Client: The target is a bacterial glutaredoxin family protein: MNQVVVYSKPDCGLCDELKAQLQRLQRVHPFEWREVNILENAVAYEKFKEEIPVVFINGKKAFKYHLDEEEFLKRLRRAR

The starting nanobody is: EVQLVESGGGLVQAGGSLRLSCVASGIKSSQSFLAWYRQPPGNERDWVATISNGTITYADSVKGRFTVSRDNAKNTLYLQMNSLEPEDTATYYCWDWQEIIWGQGTLVTVSS

Structure prediction before any mutation:
């Protein structure tokens, strides 16, 4: 099963929207996803503080700010 | 600052076992979010297993054959691979989701 990680922070509207989008997609498509709070991770904070939410798929950065569902599903199939 | 180094790869016959190690330097968090990936020759990197806050999950292709464990005193993540098959041939990488860093990889070759 593909591993999806979202780098986010509290009080982030775009982050909340993207997480809700992932929850909806997960109901129909098999993948696992997890959140990393950049306020608790100095490296993630320095890398992504101006780009959140950031989505990684299997260790590769795939999206920032917004998630394109069609492209997301294509990347899940490719990453297998 | 943070570096991941895999080891333990090699040549093994089908049905054999290997234990891979991923040694991390500079990681001090009690909450670990690490993963094993593998890249078969000529293919993209595939997920193998993840450990997150003590919960371990496995790809279906390795369930029951591979076991992840961790030695916190040595900052080492292990992958015990049993009942190896030729399709397990790949370069195995560890990945740290919090430090956003890959190891250099260790090659596992399973011959029939």
């Amino acid at each position: 099963m593909n591993q999806v990680v979202v780098y986010s922070k509290p009080d982030c509207g775009l982050c909340d929207e993207l997480k809700a989008q992932l929850q909806r997609l997960q109901r129909v498509h098999p993948f696992e996803w997890r959140e990393v709070n950049i306020l608790e991770n100095a490296v993630a904070y320095e890398k992504f503080k101006e780009e959140i939410p950031v989505v990684f798929i299997n260790g590769k950065k795939a999206f920032k700010y917004h998630l394109d569902e069609e492209e997301f599903l294509k990347r899940l199939r490719r990453a297998r | 600052e943070v570096q991941l180094v895999e080891s333990g790869g090699g040549l093994v016959q089908a049905g054999g076992s290997l234990r891979l190690s991923c040694v991390a330097s500079g990681i001090k968090s009690s909450q670990s979010f690490l993963a094993w990936y593998r890249q078969p020759p000529g293919n993209e990197r595939d997920w193998v297993a993840t450990i997150s806050n003590g919960t371990i999950t496995y790809a279906d292709s390795v369930k029951g054959r591979f076991t992840v464990s961790r030695d916190n005193a040595k900052n080492t993540l292990y992958l015990q691979m049993n009942s190896l098959e030729p399709e397990d041939t790949a370069t195995y990488y560890c990945w740290d989701w919090q430090e956003i860093i890959w190891g250099q990889g260790t090659l596992v070759t399973v011959s029939s």

Consultant: Every structure and binding effect here is a computer prediction, and none is measured.

Client: Numbering sequentially along each chain, is the interaction likely to be reinforced by W97→F in the binder's CDR3?

Consultant: W97 has no reliable contacts, as the starting design isn't confidently placed on the target. No, binding is likely undermined. The mutant can't be placed either, so contacts offer no explanation.

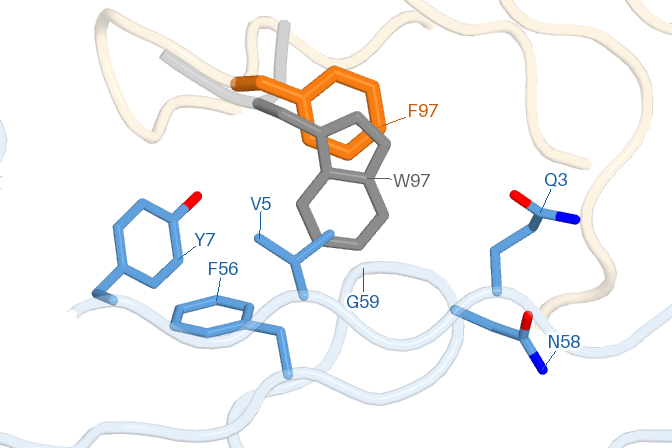
W97→F near target V5, Y7 and F56, with the old side chain gray, the new one orange and target residues blue. Each close-up shows one of several predicted models, with close polar atoms joined by dashes; the text counts only contacts that most of the models share.

Client: Would you keep or drop W97→E, at that same unplaced residue?

Consultant: Keep it; predicted binding improves, making this the working design. E97 rests against target V5 and R34, with a salt bridge to R34 and a backbone hydrogen bond to Y7. Pairing opposite charges may help settle the binder.

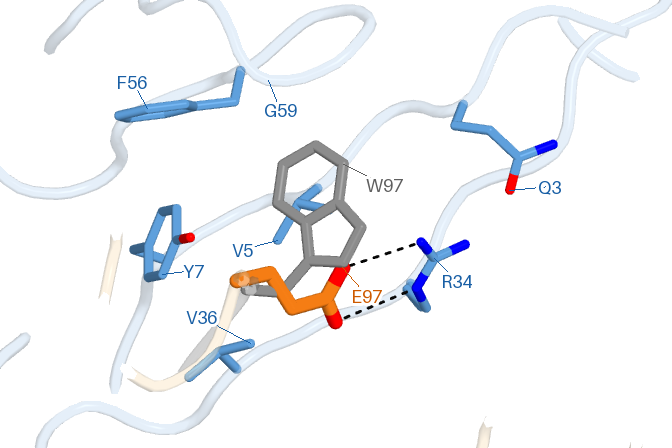
W97→E near target V5, Y7 and R34.

Client: Does reversing that with E97→W, alongside N53→S in CDR2, sacrifice binding strength?

Consultant: E97 holds that salt bridge, while N53 has no lasting contact. Yes, much predicted strength is sacrificed. The binder loses its defined placement, probably because it is nearly the starting sequence again.

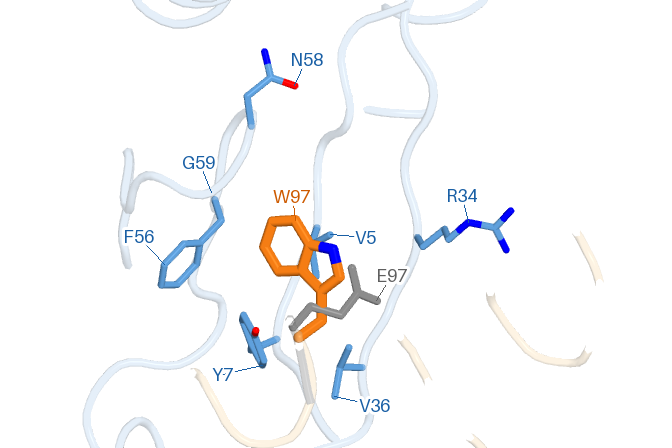
E97→W near target V5, Y7 and R34.

Client: F33→E in CDR1, with E97→K and E99→Y in CDR3, would impair recognition. True?

Consultant: F33 and E97 both touch target R34, and E99 grazes target V43. True, predicted recognition is severely impaired, with no reliable placement. Lysine could repel that arginine, but the replacements aren't separated.

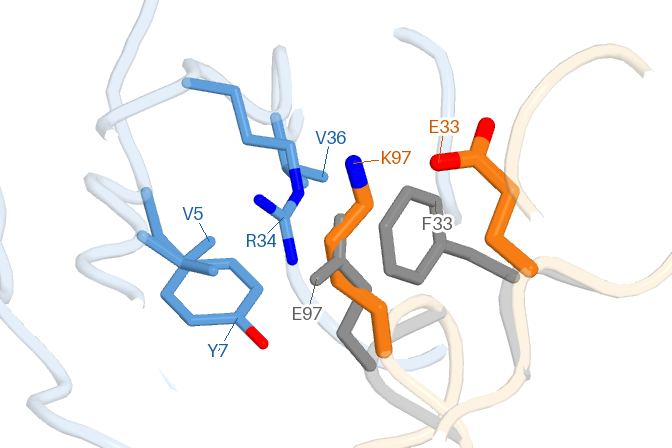
E97→K and F33→E overlaid on the earlier pose, near target V5, Y7 and R34.

Client: Is the interaction likely to be reinforced by I100→K in CDR3?

Consultant: I100 nestles among target Y7, A44, K47, F48 and F56. No, it is likely badly undermined. No convincing complex forms, plausibly because a positive charge suits neither the aromatic rings nor the target's lysine.

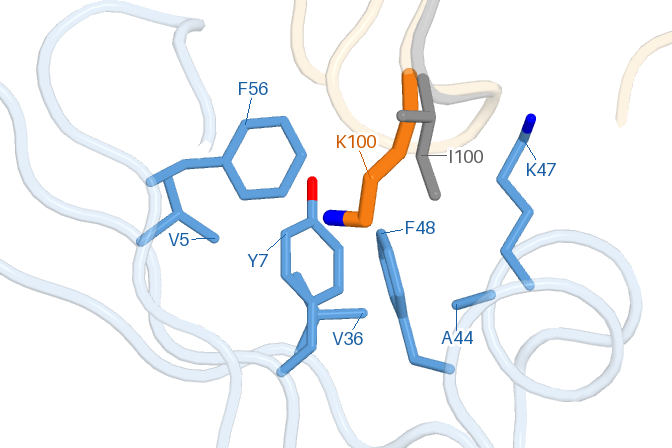
I100→K overlaid on the earlier pose, near target Y7, K47, F48 and F56.

Client: Would you keep a mutant with F33→I, T50→I and I100→V?

Consultant: F33 leans on target R34, T50 in CDR2 brushes target Q3, and I100 occupies the aromatic patch. Drop it; predicted binding suffers greatly, and placement becomes uncertain. Trimming two packing side chains may contribute, though no replacement is isolated.

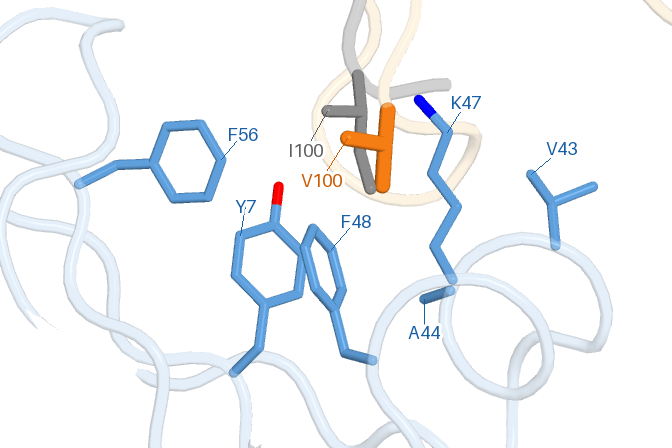
I100→V near target Y7, F48 and F56.

Client: Does F33→H with W95→E sacrifice strength?

Consultant: F33 meets target R34, while W95 in CDR3 covers target F56 and G59. Yes, expected strength falls sharply, leaving no dependable arrangement. Making both aromatic residues more polar may cost useful packing.

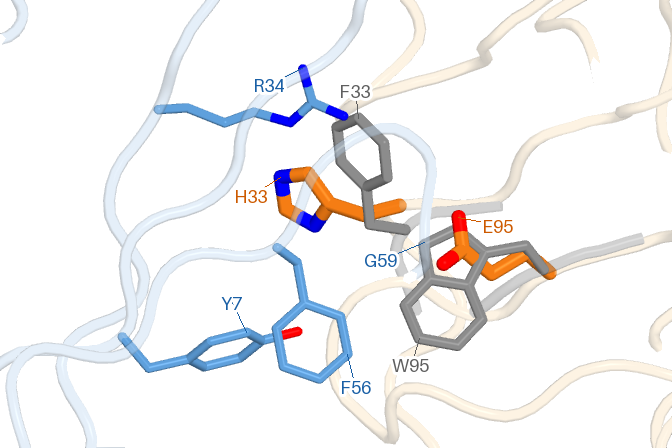
W95→E and F33→H overlaid on the earlier pose, near target R34, F56 and G59.

Client: Together, E97→D, E99→I and I100→V would impair recognition. True?

Consultant: The old residues respectively pair with target R34, skim target V43 and fill the aromatic patch. True, modelled recognition is greatly impaired, with no clear docking. Aspartate and valine preserve the chemistry but may lack reach; individual blame is unresolved.

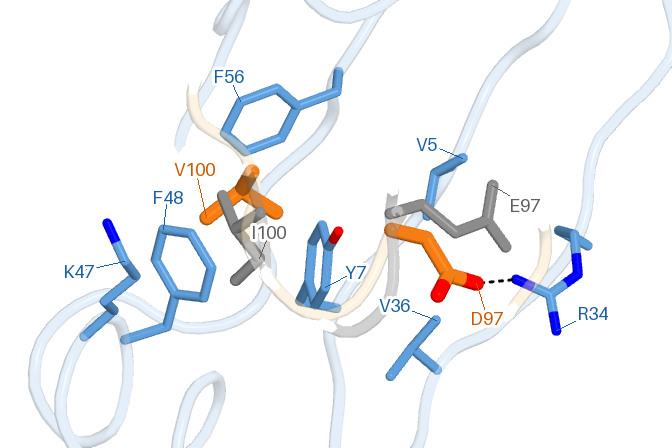
I100→V and E97→D near target Y7, R34 and F56.

Client: Are K28→N, S32→L and E97→A likely to reinforce the interaction?

Consultant: K28 and S32 in CDR1 have no stable contacts, whereas E97 bridges to target R34. No, it is likely left as is, and the working design stands. A97 retains the backbone bond to target Y7. Binder Q31 gains a hydrogen bond to target E40, and binder F33 reaches target V5 and V36, while binder W95 leaves target F56. The salt bridge thus seems dispensable here, perhaps because the new contacts compensate.

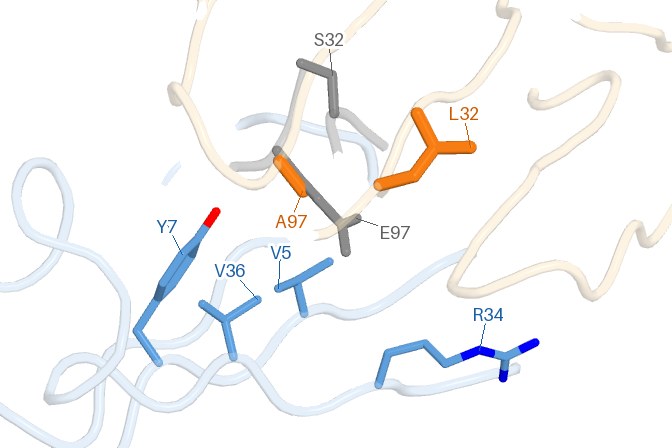
E97→A and S32→L near target V5, Y7 and R34.

Client: Would you keep or drop E97→Q with Q98→I?

Consultant: Beside E97's salt bridge, Q98 hydrogen-bonds to target N41 through backbone and side chain. Drop it; computed binding suffers. Q97 keeps only the backbone bond to target Y7, I98 lies against target V36 and N41, and E99 settles onto target V43. However, binder F33, W95 and I100 lose target R34, F56 and A44 respectively, which may outweigh the gains.

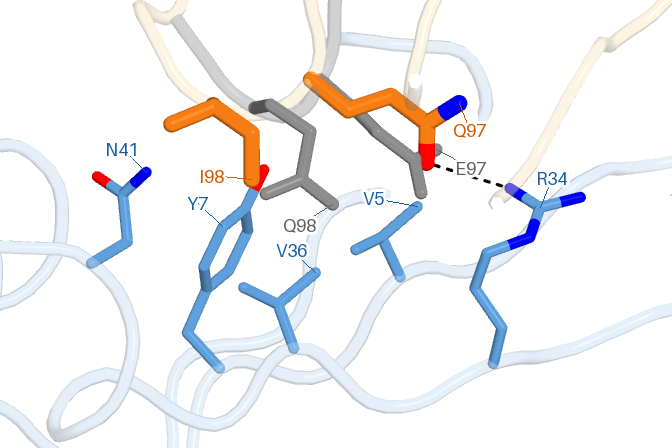
E97→Q and Q98→I near target Y7, R34, V36 and N41.

Client: Does I100→G sacrifice binding strength?

Consultant: I100 fills the patch around target Y7, F48 and F56. Yes, predicted strength is sacrificed. G100 makes just a backbone hydrogen bond to target K47. Binder E99 engages target N41 and V43, but binder W47, W95 and Q98 shed contacts. The new bonds apparently can't repay the lost hydrophobic packing.

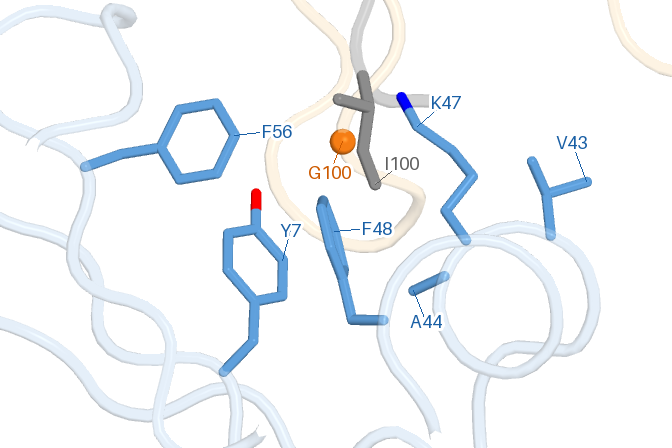
I100→G near target Y7, K47, F48 and F56.

Client: F33→I with E99→W would impair recognition. True?

Consultant: F33 rests on target R34, and E99 only just reaches target V43. True, recognition is predicted to be much poorer, with no trustworthy placement. Either the lost ring at 33 or the added bulk at 99 could be responsible.

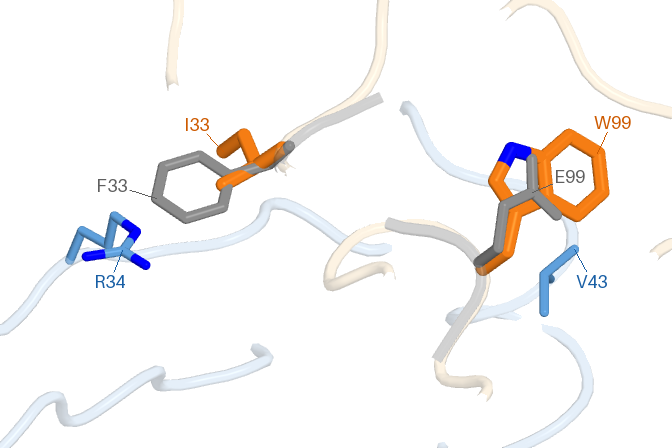
E99→W and F33→I near target R34 and V43.

Client: Is F33→L alone likely to reinforce the interaction?

Consultant: Again, the old partner is target R34. No, binding is likely undermined. L33 still touches it, so the contacts don't explain the decline, though a flat ring may suit arginine's flat end better.

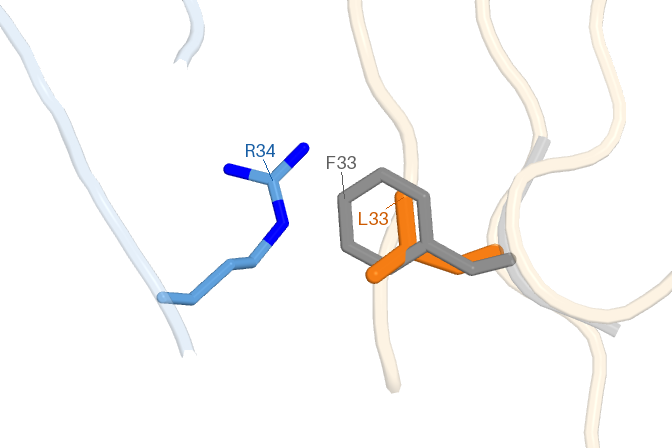
F33→L beside target R34.

Client: Would you keep a mutant combining N53→S, E97→W and Q98→I?

Consultant: N53 has no regular partner, E97 meets target V5, Y7 and R34, and Q98 bonds to target N41. Keep it; predicted binding improves greatly, and all three replacements enter the working design.

W97 spreads over target V5, F56, N58 and G59, retaining the backbone bond to Y7. I98 presses against target V36 and N41, while S53 stays unengaged. Binder F33 adds target V5 and V36, and framework Y37 hydrogen-bonds to target N58. The same mutant without Q98→I fares far worse, yet I98 beside Q97 also loses. The two hydrophobic neighbours therefore seem to work as a pair.

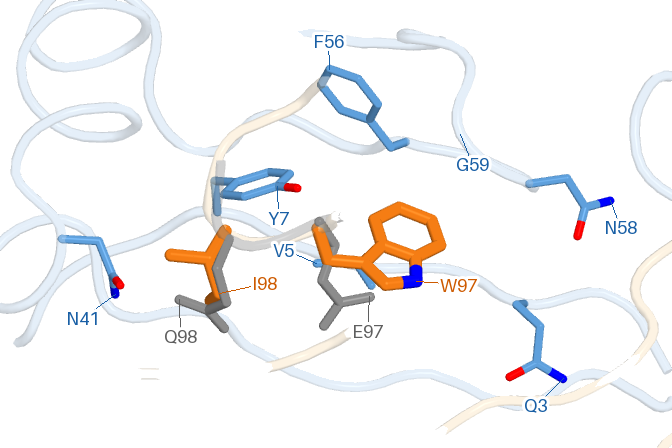
E97→W and Q98→I near target V5, Y7, N41 and F56.

Client: Does adding L34→M and S52→W sacrifice strength?

Consultant: L34 in CDR1 has no persistent contact, and S52 in CDR2 hydrogen-bonds to target R34. No, predicted strength improves, and both join the working design. M34 stays unengaged, while W52 covers target V5, R34 and V36, taking over from binder F33. Binder T57 now hydrogen-bonds to target R34, W97 reaches target Q3, and I98 reaches target V43. The broad ring probably suits the valines and arginine, although its effect isn't separated from M34's.

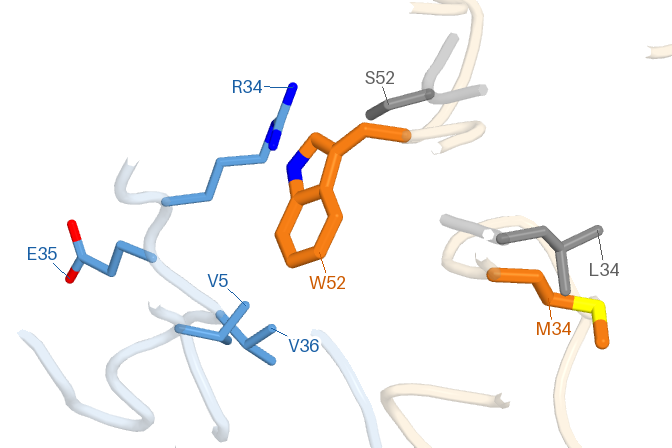
S52→W and L34→M near target V5, R34 and V36.

Client: I100→L would impair recognition. True?

Consultant: I100 now touches target Y7, K47, F48 and F56. Not true; modelled recognition stays steady, and the working design retains isoleucine. Leucine keeps all but Y7, suggesting that similar hydrophobic bulk suffices.

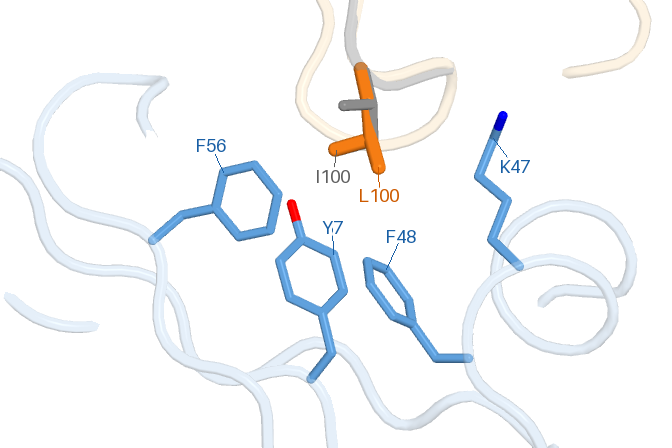
I100→L near target Y7, K47, F48 and F56.

Client: Are W52→L, T57→A and E99→N likely to reinforce the interaction?

Consultant: W52 covers target V5, R34 and V36, T57 bonds to that arginine, and E99 has a backbone bond to target K47. No, it is likely heavily undermined. L52 merely grazes target R34, A57 loses contact, and N99 skims target V43 and K47. Binder F33 returns to the vacated patch, but W97 loses target Q3 and I98 loses target V43. A looser hold around the arginine is a plausible cause, though no replacement is isolated.

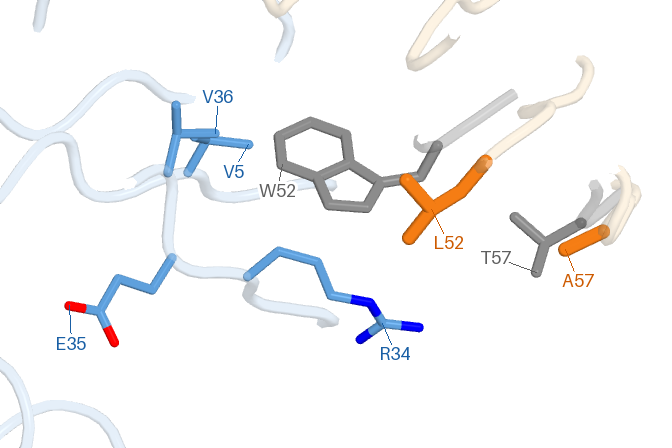
W52→L and T57→A near target V5, R34 and V36.

Client: Which design comes out best overall?

Consultant: The one carrying L34→M, S52→W, N53→S and Q98→I, with the original W97 restored. It has a confidently modelled interface and is predicted to bind far better than the start: EVQLVESGGGLVQAGGSLRLSCVASGIKSSQSFMAWYRQPPGNERDWVATIWSGTITYADSVKGRFTVSRDNAKNTLYLQMNSLEPEDTATYYCWDWIEIIWGQGTLVTVSS

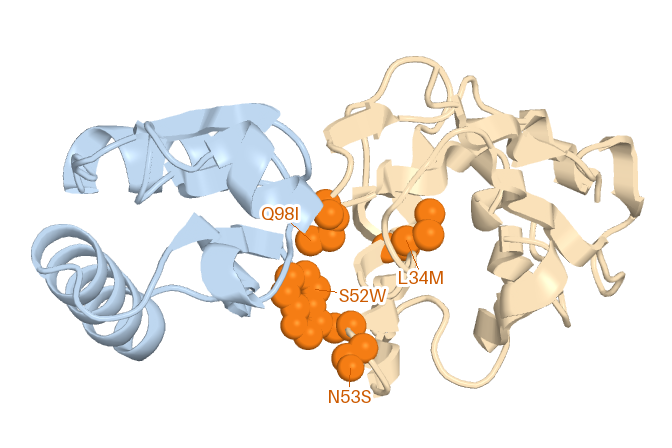
The whole final complex, with the target pale blue, the binder pale orange and side chains differing from the start as orange spheres.

Client: What does this target want from a binder?

Consultant: The predictions favor a largely hydrophobic CDR3. That means W95 over target F56 and G59, W97 paired with I98 across target V5, V36 and N41, and isoleucine or leucine at 100 against target F48 and F56. Backbone bonds from 97 and 99 to target Y7 and K47 accompany that packing.

Target R34 appears to prefer an aromatic neighbour, first binder F33 and finally W52, with T57 supplying a hydrogen bond. Binder framework residues complete the surface: Y37 meets target N58, D46 target R80, W47 target M1 and Q3, and W102 target G59.

The predictions disfavor lysine or glycine at 100 and W97 without I98. Less certainly, since those replacements come in groups, they also argue against a charge at 95 and against shrinking 52 and 57.